User: The target is a DUF5648 domain-containing protein from a Betaproteobacteria bacterium: MEFVETFLGSIFQRTGLFFHAFANQAAAPASALPVCRFYASANVMINSHFYSATQTECQFVANAYPGIWALESAAAFYVLVPDANGVCQGGTIPVHRFFNNRRDANHRYSNDLSVRRAMINRAWVPEGNGANGVVFCSAI
The starting design is a 74-residue minibinder: MRRRRRRRWERVDDDEEPRTLPVGERTSDNYVRYEPYEYFIYRDVDSGEIRVVSGDRVAYLSREQYRELIRRLR

Co-folded model of the target and the binder:
């Protein structure tokens, strides 16, 4: 019952790095888009998750990697999205996505600029719109 | 008497960055907060015991305990 919450708190430490999103379509602005969530089929010891607010990207992943990425939700939450240049509307914060480009397929999502700098310095691939790879515009 | 080797830990993955365990908590009827846990996973090269390092926390789990954790947190 409370095993997951108690167990998580005894082993894992929260990062303090967060962003907010809309819980459902009714709570979201009309321009908000659903975020698909995929889980990589773990090869025993590794969990990987992938999120996208771009329907064509969601469809591509589902069709191109059926034995690797399992679709777990077509709408895990809802977000506003940047324009083509990676610019978010006022009142929102850009969230960046980075891909490690390795077999374990790790992805990182963060609105924190020091995290962004670290990922780029380690040659992770920025994904999304604009030079810095913006995928979501987070509600505060 | 045979001397015991020092324990050797290897990373379970190839990354220099932590893995994430994403948690989306509903904070109200309208909002979800995405705040991951970040962690590193090491395996004892001889026994297969798992060591999870997350911030200041270090936990030791059997392989089966860790697999169950990950399965439940998918």
């Amino acid at each position: 019952m409370e095993f997951v919450e108690t167990f998580l708190g005894s082993i894992f430490q929260r990062t303090g790095l967060f962003f907010h999103a809309f819980a459902n379509q009714a709570a979201a602005p009309a321009s908000a888009l659903p975020v698909c969530r995929f889980y990589a089929s773990a090869n025993v010891m590794i969990n990987s998750h992938f999120y996208s607010a771009t329907q064509t990207e969601c469809q591509f992943v589902a069709n191109a990697y059926p034995g690797i990425w399992a679709l777990e939700s077509a709408a895990a939450f809802y977000v506003l999205v940047p324009d083509a240049n990676g610019v978010c509307q006022g009142g929102t914060i850009p969230v960046h996505r980075f891909f490690n480009n390795r077999r374990d397929a790790n992805h990182r999502y963060s609105n924190d600029l020091s995290v962004r700098r670290a990922m780029i310095n380690r040659a992770w691939v920025p994904e999304g719109n604009g030079a810095n790879g913006v995928v979501f515009c987070s509600a505060i | 008497m045979r001397r015991r080797r020092r324990r050797r830990w290897e990373r379970v993955d190839d990354d220099e960055e932590p893995r994430t365990l994403p948690v989306g908590e509903r904070t109200s009827d309208n909002y979800v907060r995405y705040e991951p846990y970040e962690y590193f996973i090491y395996r004892d090269v001889d026994s297969g015991e798992i060591r999870v390092v997350s911030g200041d926390r270090v936990a030791y789990l059997s392989r089966e305990q860790y697999r169950e954790l990950i399965r439940r947190l998918r």
Where do they meet?

Expert: The binder's third strand pairs with the target strand around F19 and A21. Its later strands and helix cover target I11 and F12, while an acidic binder loop meets target R102, R108 and R122. Every structure and binding effect here is computed, not measured. Mutations are in the binder, and each variant is made from and compared with the template, the best design so far.

User: Tell me plainly whether Y34R/S54N/L73F helps or harms binding.

Expert: It harms predicted binding greatly. Binder Y34 rests on target F19 and Y51, S54 hydrogen-bonds to target Q13's backbone, and L73 touches target L8. The variant has no reliable pose. Arginine may suit that aromatic patch poorly, but any of the mutations could be responsible.

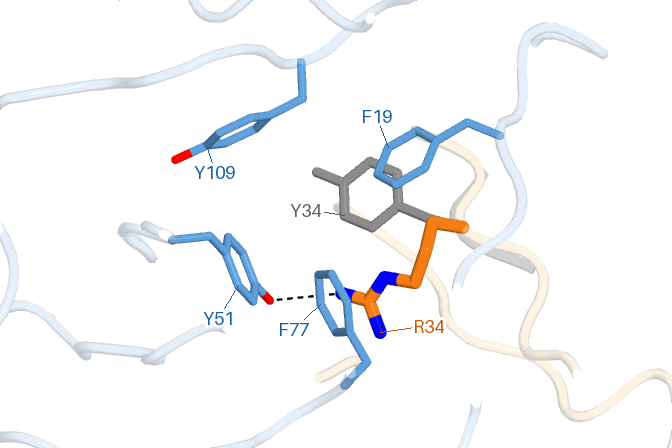
Y34R near target F19, Y51, F77 and Y109, with the old side chain gray, the new one orange and target residues blue. These views use one predicted model apiece and draw its polar contacts as dashes; the discussion ignores those that don't recur across predictions.

User: Does Y31T/Y34F weaken or strengthen the association?

Expert: Neither, in the prediction. Binder T31 gives up the tyrosine's contact with target F22, while F34 keeps target F19 and Y51 and adds F77. The hydroxyl at 34 seems dispensable.

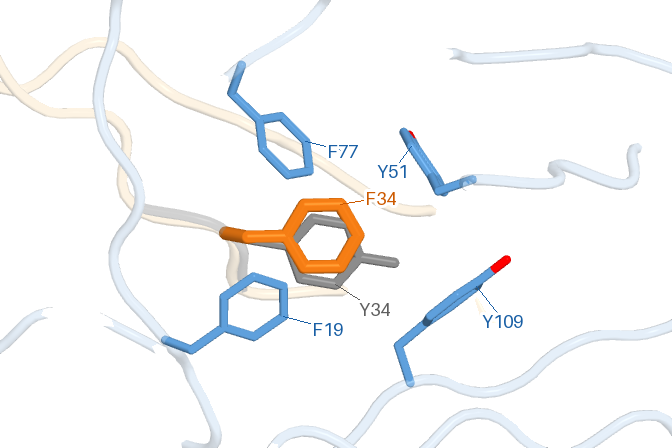
Y34F near target F19, Y51, F77 and Y109.

User: Would P22F/S54N/D56S disrupt binding?

Expert: Yes, predicted binding is severely disrupted. Binder P22 lies against target H49 and Y51, and S54 and D56 bond to target Q13, but the variant finds no dependable placement. Phenylalanine may crowd position 22, though S54N, shared with the first variant, is also suspect.

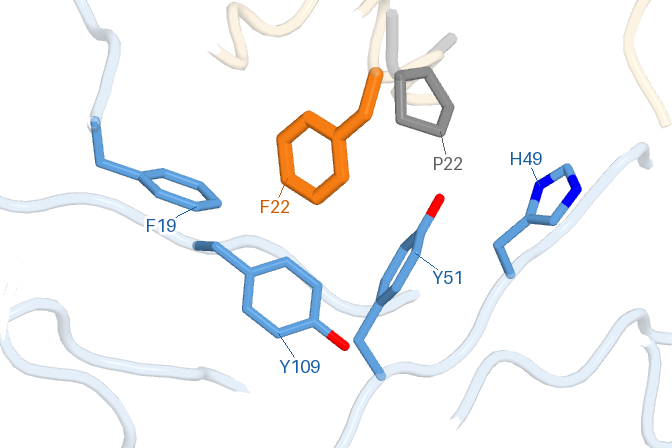
P22F near target F19, H49, Y51 and Y109.

User: Is binding preserved in D13N/T27Y/E38Y?

Expert: Yes, modelled binding is essentially preserved. Binder N13 removes a negative charge near target D104, and Y27 settles on target H20. Binder Y38 trades a salt bridge with target R108 for a hydrogen bond and packing. The template stays.

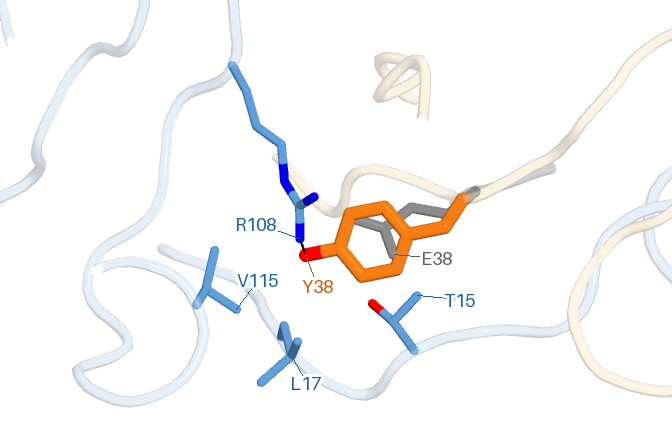
E38Y near target T15, L17 and R108.

User: Does L21I/Y31L/P36I help or harm?

Expert: It helps predicted binding, and this becomes the template. Binder I21 leaves target F12, and L31 still touches target F22. Binder P36 bonds only to target T15, whereas I36 also pairs with target L17's backbone and packs against L17, F18 and Y109. Unlike proline, isoleucine has a backbone NH for strand pairing. That is a plausible cause, though no variant isolates it.

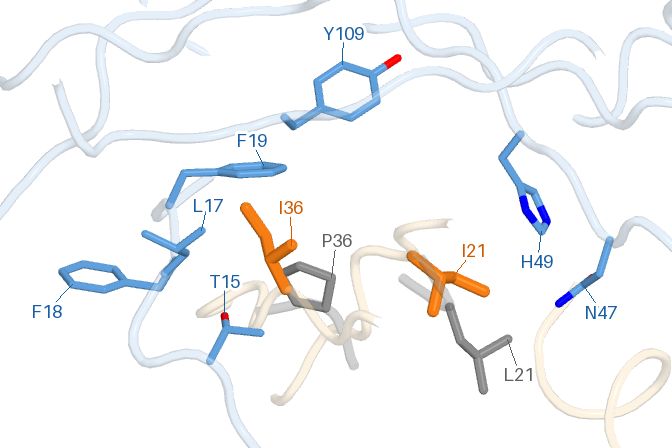
P36I and L21I near target L17, F18, H49 and Y109.

User: Does I36L/R57S weaken or strengthen the association?

Expert: It is predicted to do neither, so the template stays. Binder L36 keeps isoleucine's pairing and hydrophobic contacts. Binder S57 replaces arginine's spread over target G9 and I11 to Q13 with a bond to I11's backbone, so the long side chain appears optional.

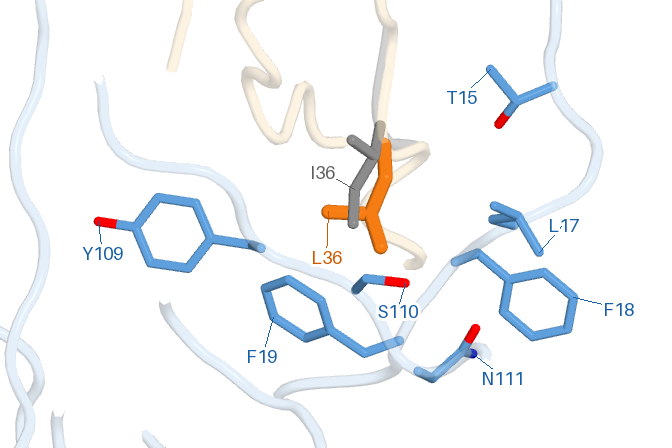
I36L near target L17, F18, F19 and Y109.

User: Would E25Q/Y66K disrupt binding?

Expert: Yes, the prediction is far worse. Binder residue 25 moves from grazing target R14 to touching target M1, and 66 loses a faint contact with target N47. Both mutations make the binder more positive, but these contacts hardly explain so large a drop.

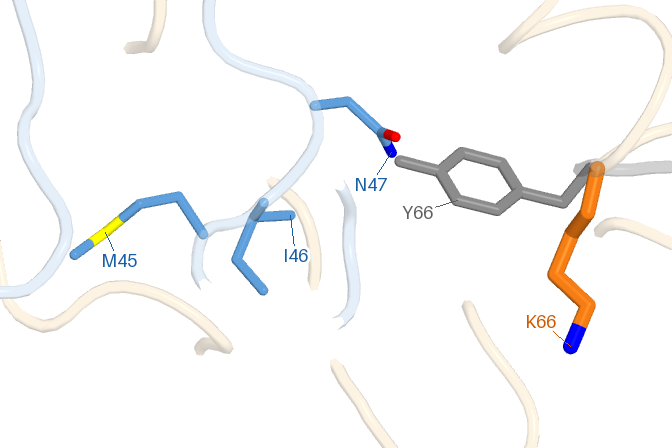
Y66K near target M45, I46 and N47.

User: Is binding preserved in P18F/E25N/V52Y?

Expert: No, predicted binding is greatly reduced. Binder F18 keeps proline's contacts, N25 only brushes the target, and Y52 loses valine's packing on target I11. Binder E17 also loses its salt bridge to target R108. Tyrosine may be too bulky at 52, although E25's charge is again removed.

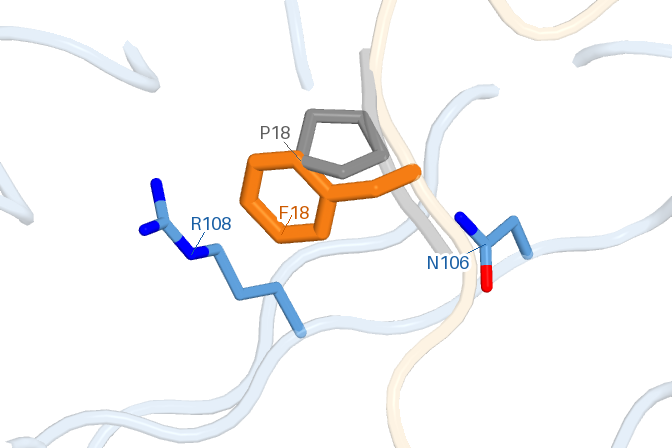
P18F near target N106 and R108.

User: Does R19Q/R74D help or harm?

Expert: It harms modelled binding considerably. Binder Q19 touches target N106 as arginine does, and D74 moves closer to target R37. In the starting design these arginines form salt bridges with target D104 and E72, so charge may matter, but the template's contacts don't show it.

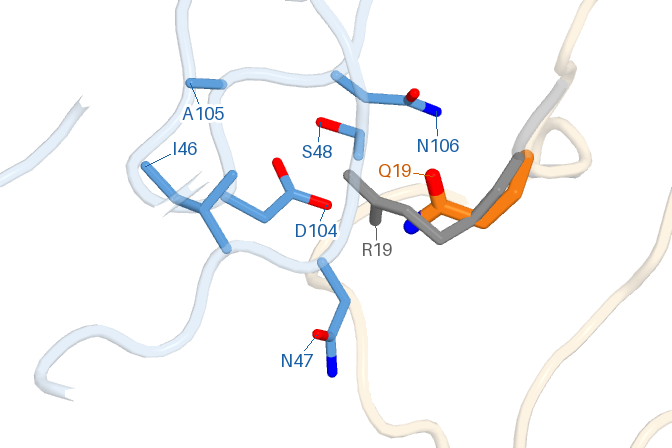
R19Q near target N47, D104 and N106.

User: Does D13K/Y34I/L69F weaken or strengthen the association?

Expert: It weakens the predicted association. Binder K13 leaves target D104 for the backbone of M45 and I46. Binder I34 keeps tyrosine's partners, and F69 adds target F7 to I11 and F12. Smaller contacts shift elsewhere, without clearly explaining the decline.

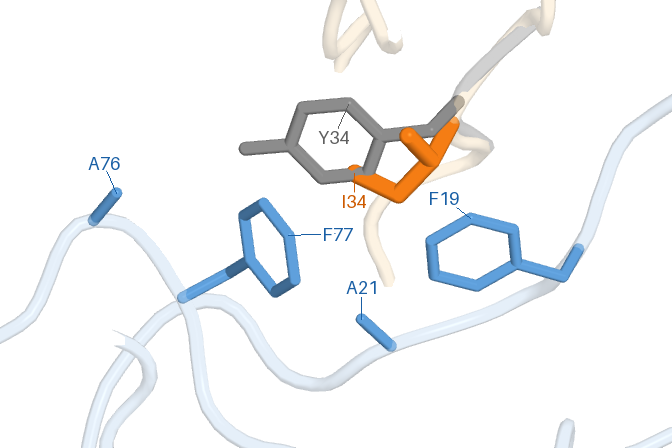
Y34I near target F19, A21 and F77.

User: Would R19M/L73K disrupt binding?

Expert: Yes, the model indicates a large loss. Binder M19 still touches target N106, but K73 abandons leucine's contact with target F12. Lysine probably suits that hydrophobic surface poorly, and R19's charge is again missing.

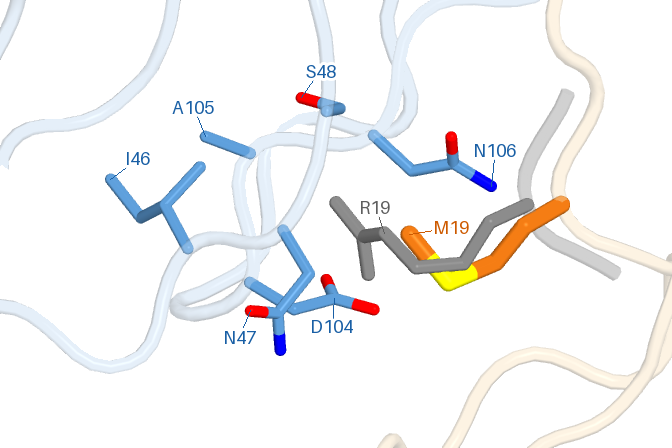
R19M near target N47, D104 and N106.

User: Is binding preserved in D13V/E38H/Y39V?

Expert: No, computed binding falls sharply. Binder V13 puts a nonpolar group against target D104 and N106, H38 loses the salt bridge to target R108, and V39 offers target F12 a smaller side chain. The earlier E38Y variant tolerates losing that bridge, so the loss alone is an unlikely explanation.

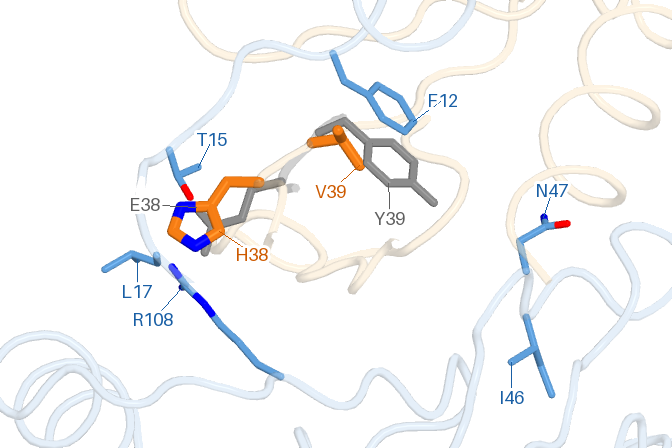
E38H and Y39V near target F12, T15 and R108.

User: Does R33L/L61I/R72M help or harm?

Expert: It does major harm to predicted binding. The pose shifts: binder residue 33 moves from target F18 and H20 to F19 and F77, suggesting a slipped strand pairing. Binder I61 grazes target I11 and M72 gains target F7 and L8, but binder D15 loses target N100 and W124.

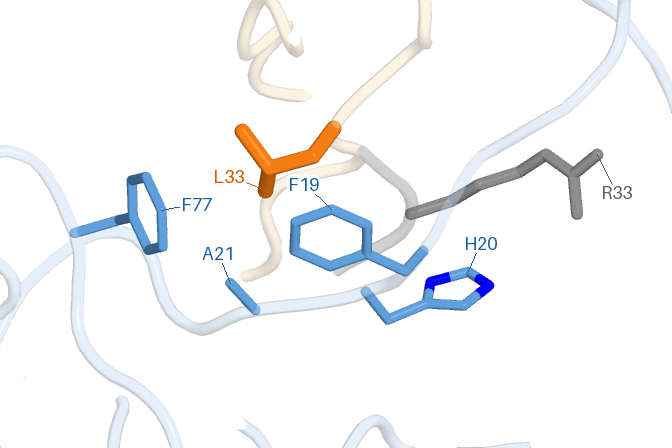
R33L near target F19, H20 and F77, with the old binder overlaid on the new pose.

User: Does D13S/P22N weaken or strengthen the association?

Expert: It strengthens the predicted association and becomes the template. Binder S13 hydrogen-bonds to target D104, where aspartate places a like charge. Binder N22 keeps target F19 and Y51 and adds Y109. Relieved repulsion and a closer fit could both contribute.

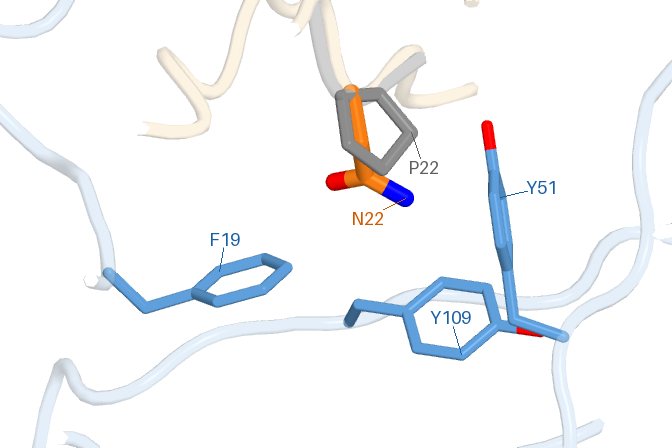
P22N near target F19, Y51 and Y109.

User: Would E10V/E17D disrupt binding?

Expert: Yes, predicted binding is weaker. Binder position 10 has no lasting target contact either way. Binder E17 bridges target R108 and R122, while D17 keeps R122 but loses R108 and M119. Aspartate seems too short to span both arginines.

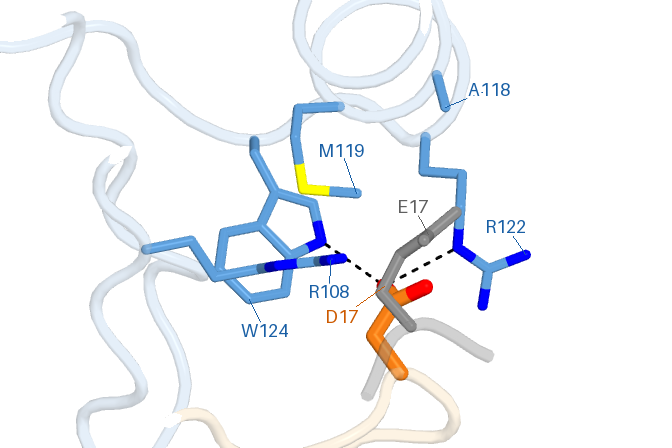
E17D near target R108, M119, R122 and W124.

User: Is binding preserved in P18K/E38V/S54Q?

Expert: Yes, essentially preserved in the model, and the template stays. Binder K18 and V38 loosen their hold on target N106 and R108, while binder T20 gains bonds to both, perhaps compensating. Binder Q54 keeps serine's bond to target Q13, so this position can accept a larger side chain.

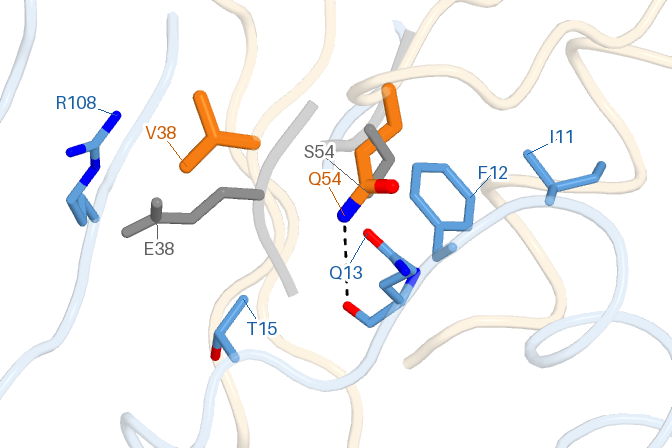
S54Q and E38V near target F12, Q13, T15 and R108.

User: Does T27L/I70L help or harm?

Expert: It harms predicted binding. Binder L27 newly brushes target H20, and L70 touches target N47 as isoleucine does. Farther away, binder E17 loses its bridge to target R108, which may matter, but the mutated residues' contacts give no clear reason.

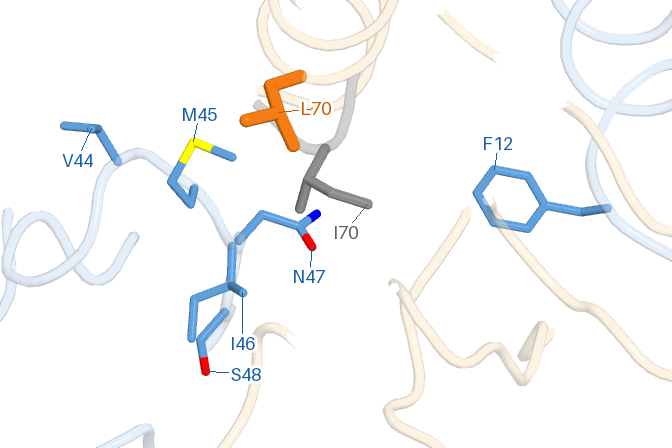
I70L near target V44, M45 and N47.

User: Does E17Q/E35A/Y39N weaken or strengthen the association?

Expert: It greatly weakens the modelled association. Binder Q17 keeps its packing but loses both salt bridges, A35 loses the bridge to target R14, and N39 replaces the ring beside target F12. Lost charge pairing is a likely contributor, though the mutations can't be separated.

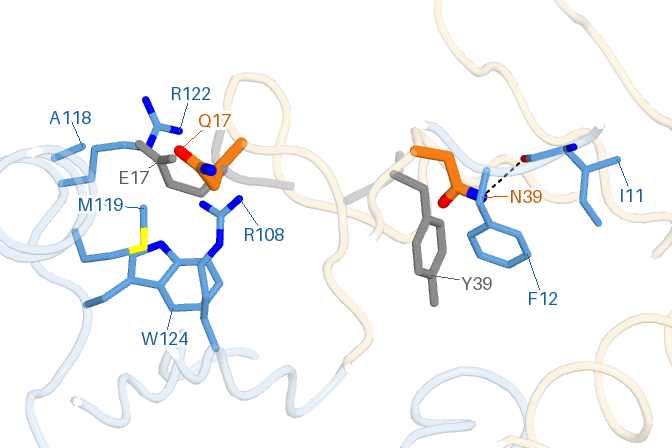
E17Q and Y39N near target F12, R108, R122 and W124.

User: Would E17D/T27L disrupt binding?

Expert: Yes, binding is predicted to weaken. Binder D17 again misses target R108 and M119, and L27 only skims target H20. This fits a need for glutamate's reach, although T27L also appears in another weaker variant.

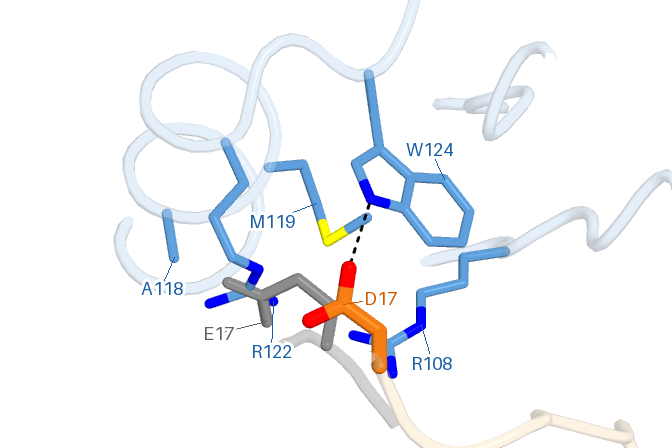
E17D near target R108, M119, R122 and W124.

User: Which design is best overall?

Expert: The template carrying D13S/L21I/P22N/Y31L/P36I, predicted to bind far better than the start, with a confidently modelled interface: MRRRRRRRWERVSDDEEPRTINVGERTSDNLVRYEIYEYFIYRDVDSGEIRVVSGDRVAYLSREQYRELIRRLR

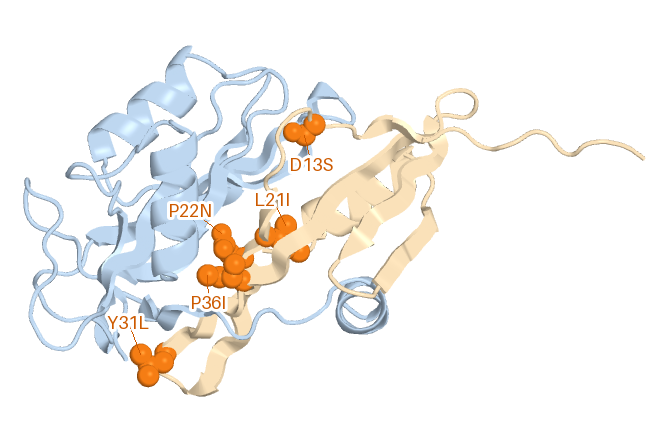
The final complex, with the target pale blue, the binder pale orange and side chains that differ from the start as orange spheres.

User: What does this target want from a binder?

Expert: The predictions favor a binder strand paired along target L17 to A23, with an aromatic residue at binder position 34 and isoleucine or leucine at 36. They favor glutamate at 17 to span target R108 and R122, serine at 13 beside target D104, and asparagine at 22 among the target's aromatic rings. Around target I11 and F12, they support keeping binder Y39, V52, L69 and L73. Binder positions 38 and 57 appear more forgiving.

They argue against shortening or neutralizing binder E17, replacing R19 or E25, introducing S54N, or putting charges on the hydrophobic patches. Because every variant combines mutations, these preferences remain inferences.